Researcher: Which surface of the target, a NUDIX hydrolase from Halobacteriales, does this nanobody cover?

Target: MSHSIWTPSPSGSTASRQRCRDGFHVRRGVKALVTTSDGSVLLIRERHADGTPFWTLPGGGVQHGESATGALEREVAEELQCTCVPGAARTAFPYVHCSRHRTASVYVVYDCALLTRPRPNGAHGVTAARWASPESLPSGTLPQVRAVVSEHVA

Starting nanobody: DVQLVESGGGLVQPGGSLRLSCAASGRSISSDTMGWFRQAPGKEREFVVAITGGGRTKDAVSLEGRFTISRDNAKNTVYLQINSLRPEDTAVYYCASFHPLYGIIYDSGNSLVYWGQGTLVTVSS

The two are predicted to dock like this:
Amino acid sequence: MSHSIWTPSPSGSTASRQRCRDGFHVRRGVKALVTTSDGSVLLIRERHADGTPFWTLPGGGVQHGESATGALEREVAEELQCTCVPGAARTAFPYVHCSRHRTASVYVVYDCALLTRPRPNGAHGVTAARWASPESLPSGTLPQVRAVVSEHVA
Amino acid sequence: DVQLVESGGGLVQPGGSLRLSCAASGRSISSDTMGWFRQAPGKEREFVVAITGGGRTKDAVSLEGRFTISRDNAKNTVYLQINSLRPEDTAVYYCASFHPLYGIIYDSGNSLVYWGQGTLVTVSS
């Protein structure tokens, strides 16, 4: 199930989205969908600005001049200290950052194979890594990530 | 199915070089991601080098560029050139063919990876 918040309404998250209605800077992003043969998915734990932990897929923003798959390789190396091979794009989801300079991100989710064992990198904001069953994702898993896992893993 | 057969292993002196071959049969590997892994006694299988179908190569940083993968699509074969051999390079070397759909390639039990039988490289001390 895709969630589109492409055209923010004044209702819903009005307080944080009122100033986002004038247009968005669109940031390209990538996420790695790493699955095992038994259907587990790799999640990483990060923290919001207020310190609240959350779980998401490995990945991040695409830098200027960088290919999408190159960005994914870099992000996995930074966040998990491991080498990977990106596969096919599976899906994409938007994420609106109204409180961050009217920024919306579009994350493309790629299949991804790990060549080396992942190790979470606290220096890059990753406080844990976990292999999670789609039926019992950790609390604090982002809703957009839950949707991706539900639709493409389980 | 693809079958992979490694060859070229043997006994070599420290500082020497070896070229390993991995001949594939059963189907073309020209668009496959191919890799070399190794397993020393009592250790987990570890990544050495890989080459994508597009020709991009990846290598383990800890090996300091001493290992080079190449592909000859006309012969349906990949090669591993090993230079400046050290005693710690002693291991069984495995060729692998895999799809980047998903997975934990570094785990030798992953059934989504096609493995050869391995070839032993021994670096004498």

Modeller: It covers strands around target T35, V85 and L114, the L115 to P118 loop, and helix residue E73. These complexes are modelled, and every binding outcome is a prediction drawn from them, not a measurement. Numbering runs sequentially along each chain, and mutations always belong to the binder.

Researcher: What does G103D do? That CDR3 glycine makes backbone hydrogen bonds with target T35 and L114.

Modeller: Predicted affinity falls sharply, and no reliable pose emerges. Backbone pairing this close may leave little room for a side chain.

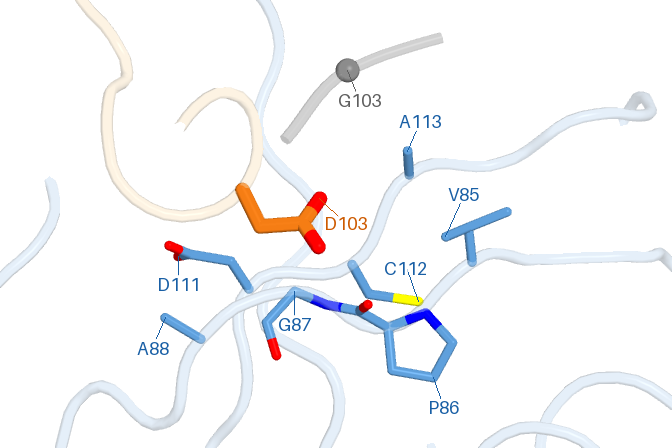
G103D on the parent's pose near target D111 and A113, with the old residue gray, the new orange and the target blue. The close-ups each come from a single predicted structure, whose polar contacts are dashed; the text goes by what most predictions agree on, which may be fewer bonds.

Researcher: And L101R, where leucine grazes target D111?

Modeller: It is predicted to boost binding, so this candidate becomes the parent for further mutations. Arginine rests against D111 and its backbone bonds to target T35, despite the target's positive R90 nearby. A polar residue probably suits this charged patch better.

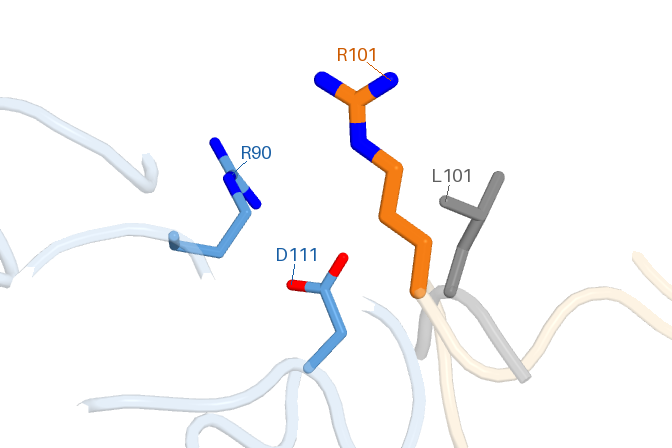
L101R beside target R90 and D111.

Researcher: K58E? This CDR2 lysine forms a salt bridge with target E73 and contacts T83 and C84.

Modeller: Predicted affinity falls. Glutamate places a negative charge beside E73, likely turning attraction into repulsion.

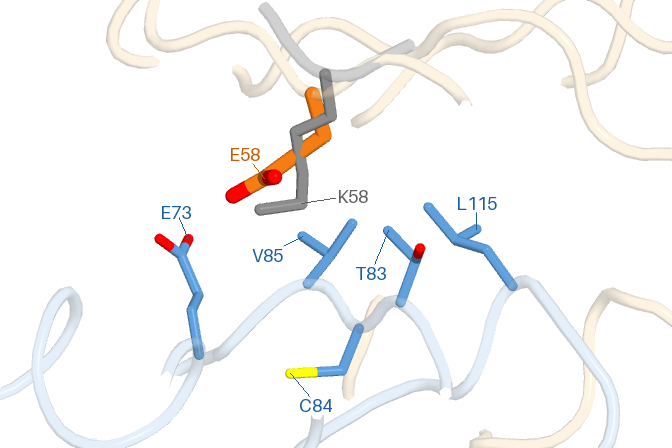
K58E near target E73, T83 and C84.

Researcher: What about R101E+N110Y? Arginine contacts target T35 and D111, while asparagine brushes S37.

Modeller: The pair is predicted to diminish binding greatly. With no dependable pose, contacts cannot explain the loss or assign blame.

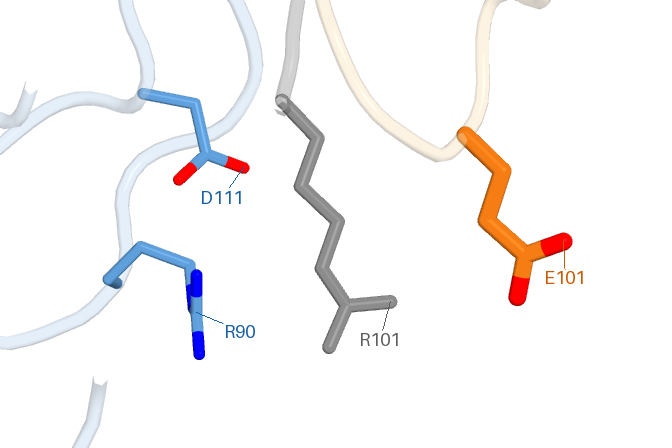
R101E overlaid on the parent's pose, near target R90 and D111.

Researcher: I105M? Isoleucine lies against target A113, L114 and L115, pairing backbones with L114.

Modeller: Predicted affinity drops. Methionine keeps the backbone bond but packs only against L115, suggesting that branched isoleucine fits better.

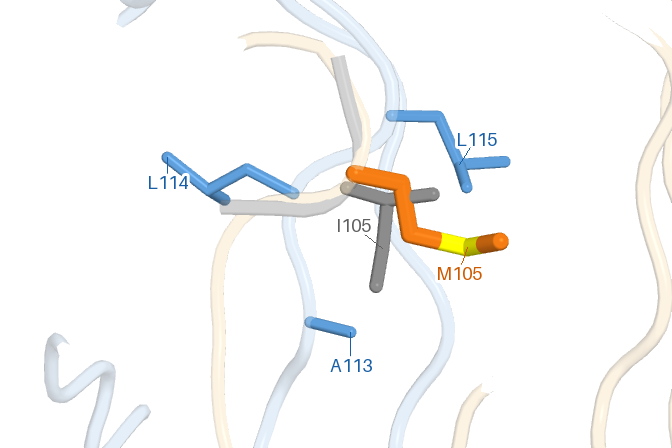
I105M against target A113, L114 and L115.

Researcher: How does L112R fare, replacing a leucine that rests on target S37?

Modeller: Predicted affinity rises, and the mutation is kept. Arginine finds no lasting partner, though binder P100 gains contact with target V85. The benefit may be indirect.

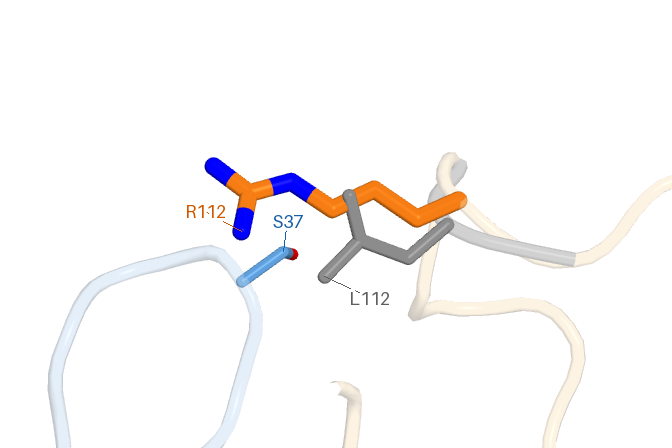
L112R with target S37.

Researcher: And K58V+R101E? Lysine holds target E73 and C84, and arginine touches D111.

Modeller: Predicted binding is essentially unchanged, so the parent stays. Valine only skims the target, while glutamate meets D111 despite their like charges and bonds to T35 through its backbone. Neither positive charge seems essential, although the mutations could offset each other.

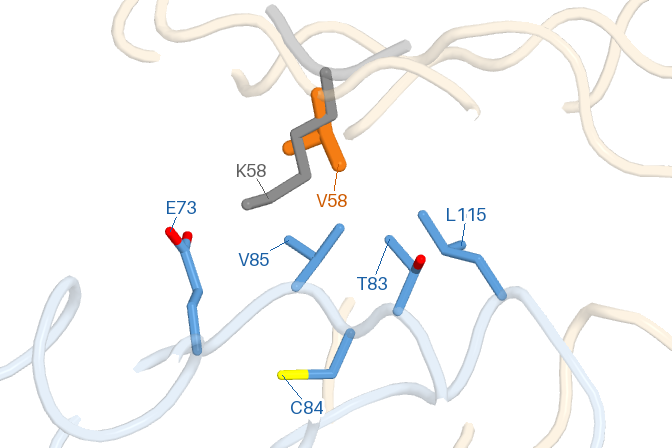
K58V near target E73, T83 and V85.

Researcher: I105Q+G109Y? Isoleucine covers target A113 to L115, while glycine has no stable partner.

Modeller: Predicted affinity falls steeply. Glutamine sits at target T36 and S37 instead, tyrosine finds no steady contact, and binder E44 loses its salt bridge to target R117. Losing the hydrophobic anchor may shift the loop, but neither mutation is isolated.

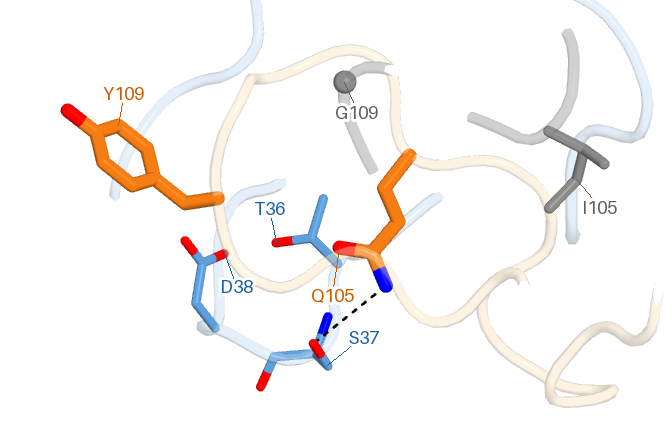
I105Q+G109Y near target T36, S37 and D38, with the parent overlaid on the new pose.

Researcher: What of R101Q, given that arginine touches target D111 near R90?

Modeller: Predicted affinity holds level, and arginine stays. Glutamine also meets D111 and makes a backbone bond to target T35, so polarity without charge appears sufficient.

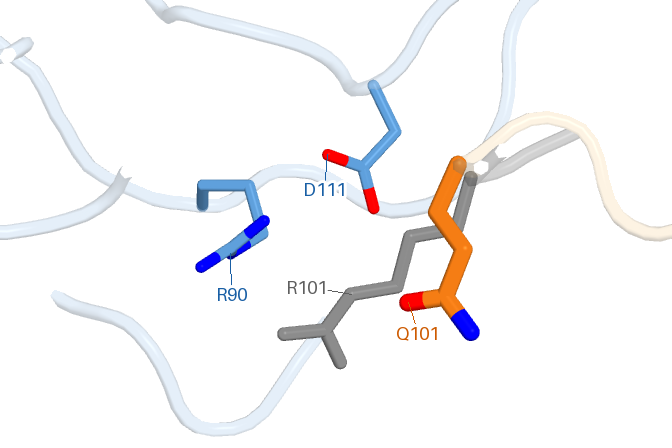
R101Q beside target R90 and D111.

Researcher: G103H+I105T? Both old residues pair with target L114; glycine also bonds to T35, and isoleucine covers A113 to L115.

Modeller: Together they are predicted to diminish binding severely. Both L114 bonds survive, but the T35 bond and isoleucine's packing disappear. Backbone pairing alone seems insufficient.

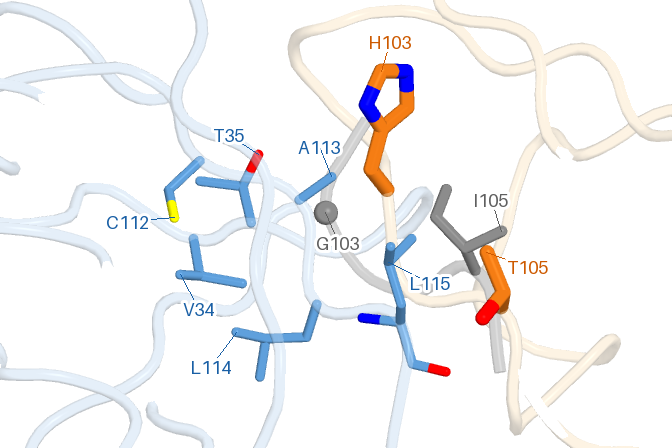
G103H+I105T near target T35, A113, L114 and L115.

Researcher: And K58Y+S111K? Lysine engages target E73 and C84, while serine has no regular contact.

Modeller: This candidate is predicted to boost binding and becomes the parent. Tyrosine hydrogen-bonds to E73 and spreads over target T83, V85 and L115, while the new lysine stays free. The ring's broader packing is a plausible cause, though the two mutations aren't separated.

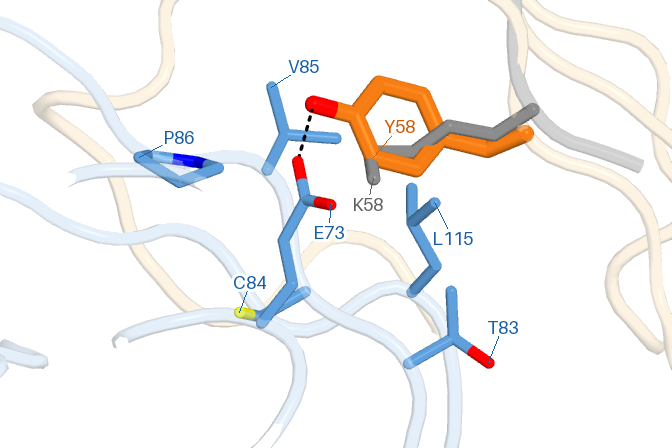
K58Y among target E73, T83, V85 and L115.

Researcher: I104Y+Y106L? Isoleucine touches target T36 and W131, and tyrosine lies along L114 to P118.

Modeller: Predicted affinity rises, and both are carried forward. Binder Y104 keeps isoleucine's contacts, adds target L114, R117 and P118, and pairs backbones with T35. Binder L106 makes only glancing contact, while D107 and G109 gain hydrogen bonds to target S37. The new ring apparently takes over part of the old ring's surface.

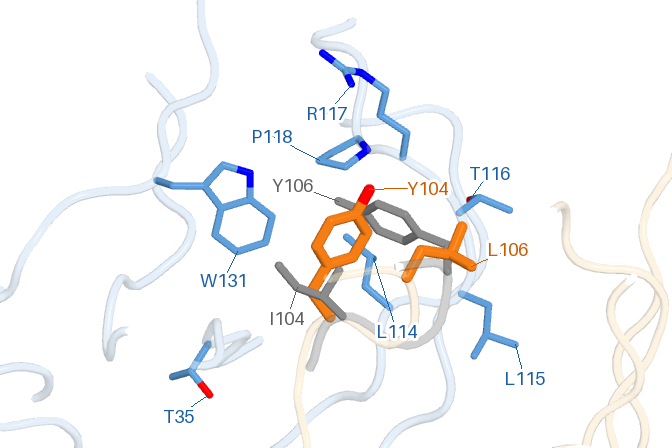
I104Y+Y106L beside target T35, L114 to P118, and W131.

Researcher: What happens with P100V+G103R? Proline covers target V85 to G87 and pairs backbones with A113; glycine pairs with L114.

Modeller: Predicted affinity falls a long way. Valine loses target P86 and the A113 bond. Arginine forms a salt bridge with target D111, but binder R101 loses its contact there. The new charge pair probably cannot make up for a disturbed loop.

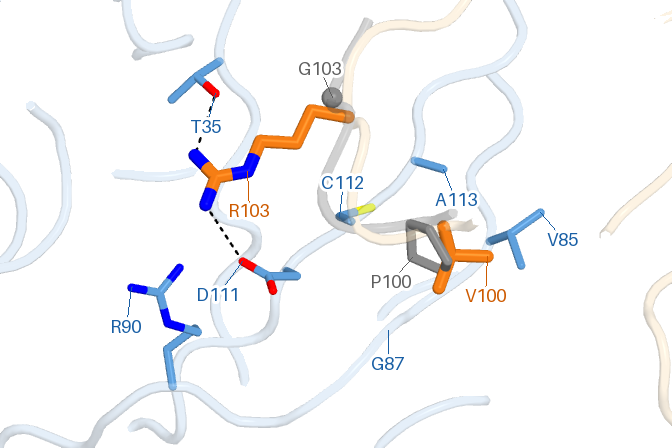
P100V+G103R near target T35, V85, D111 and A113.

Researcher: And reverting with L106Y, where leucine skims target L114 to T116?

Modeller: There is no appreciable change in predicted binding, so leucine remains. Tyrosine lies along target L115 to R117 and bonds to L115's backbone, but binder Y104 loses its bond to target T35. Gains and losses may cancel.

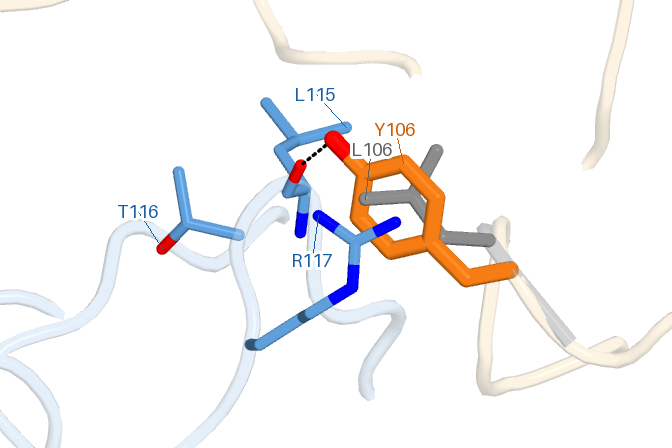
L106Y along target L115, T116 and R117.

Researcher: Y58V+Y104L? The first tyrosine contacts target E73, T83 and V85; the second spans T35, T36, L114, R117, P118 and W131.

Modeller: The combination is predicted to diminish binding. Valine hardly reaches the target, and leucine retains only W131. Smaller side chains likely cover too little surface, though each one's share is unclear.

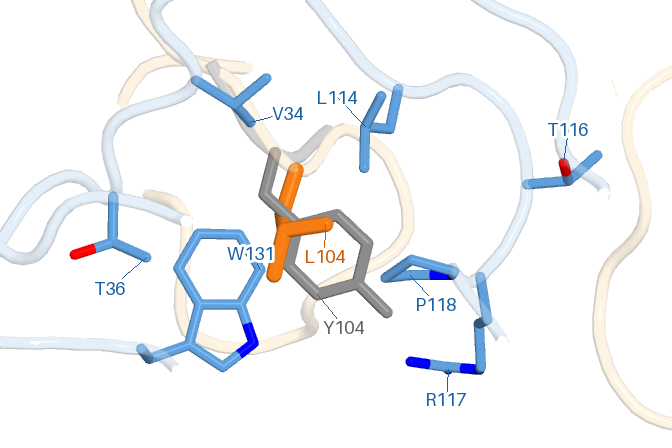
Y104L near target T36, R117, P118 and W131.

Researcher: What about G103R alone, at the glycine paired with target L114?

Modeller: Predicted affinity falls. The backbone now bonds to target C112 as well, but binder R101 loses target D111. Accommodating a side chain may displace its neighbours.

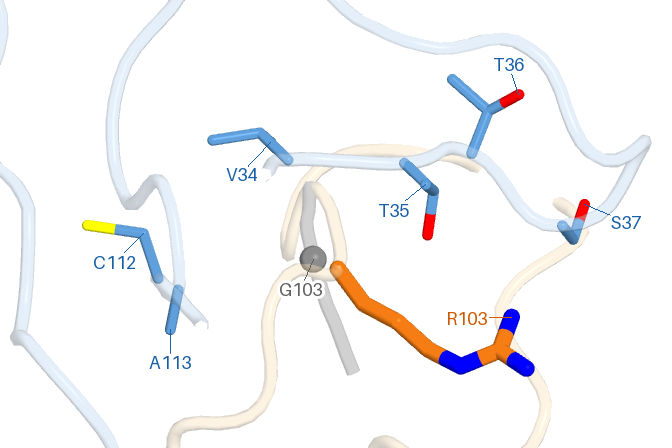
G103R near target T35, C112 and A113.

Researcher: Y104F? That removes the hydroxyl from the ring touching target T36, L114, R117, P118 and W131.

Modeller: Predicted affinity stays about the same, and the parent is retained. Phenylalanine keeps R117, P118, W131 and the backbone bond to target T35, so the ring seems to matter more than the hydroxyl.

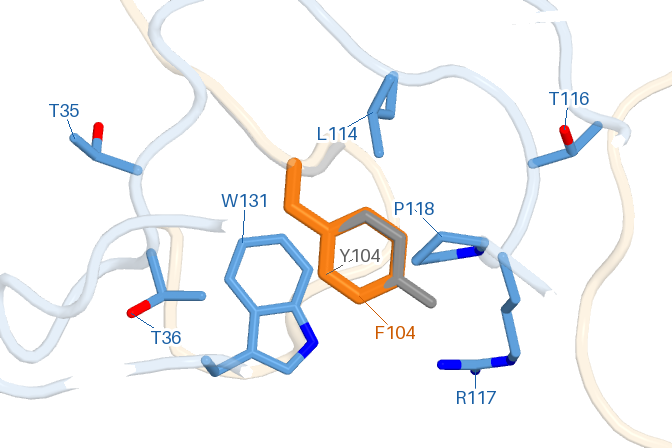
Y104F among target T35, R117, P118 and W131.

Researcher: And G103L, putting a hydrophobic residue where glycine pairs with target L114?

Modeller: It is predicted to diminish binding. Leucine keeps that bond, adds one to target C112 and presses against A113, but binder P100 and I105 lose their A113 contacts. It probably crowds them out.

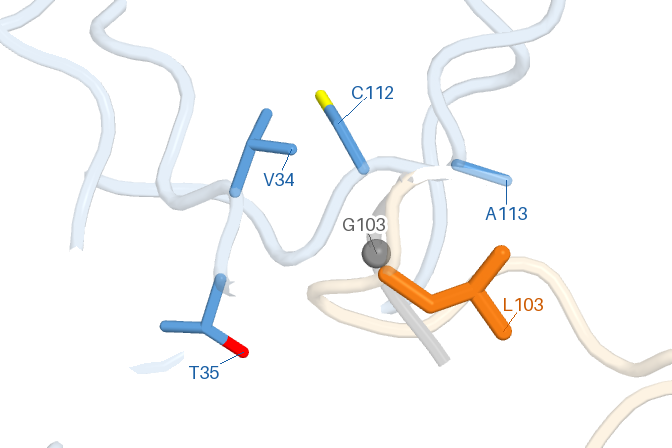
G103L near target V34, T35, C112 and A113.

Researcher: Which design comes out best overall?

Modeller: The one carrying K58Y+L101R+I104Y+Y106L+S111K+L112R. Its predicted binding is far stronger than the starting nanobody's, and its interface is modelled with confidence.

Its sequence: DVQLVESGGGLVQPGGSLRLSCAASGRSISSDTMGWFRQAPGKEREFVVAITGGGRTYDAVSLEGRFTISRDNAKNTVYLQINSLRPEDTAVYYCASFHPRYGYILDSGNKRVYWGQGTLVTVSS

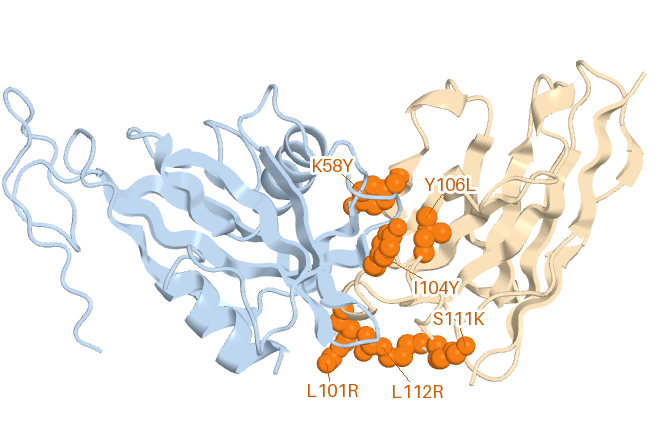
The whole final complex, with the target pale blue, the binder pale orange and side chains that differ from the start as orange spheres.

Researcher: So what does this target want from a binder?

Modeller: The predictions favor a CDR3 that pairs its backbone with target T35, A113 and L114. On the binder, that goes with glycine at 103, isoleucine at 105, an aromatic ring at 104 reaching target P118 and W131, and probably proline at 100. Around this core, binder F47 and F98 cover target L115, binder R56 and Y58 engage target E73, and binder D107 and G109 bond to target S37.

Binder position 101 accepts arginine or glutamine, 106 accepts leucine or tyrosine, and 112 does better with arginine than leucine despite making no steady contact. The predictions argue against adding a side chain at 103, replacing isoleucine at 105, putting a negative charge at 58, or shrinking the rings at 58 and 104 together.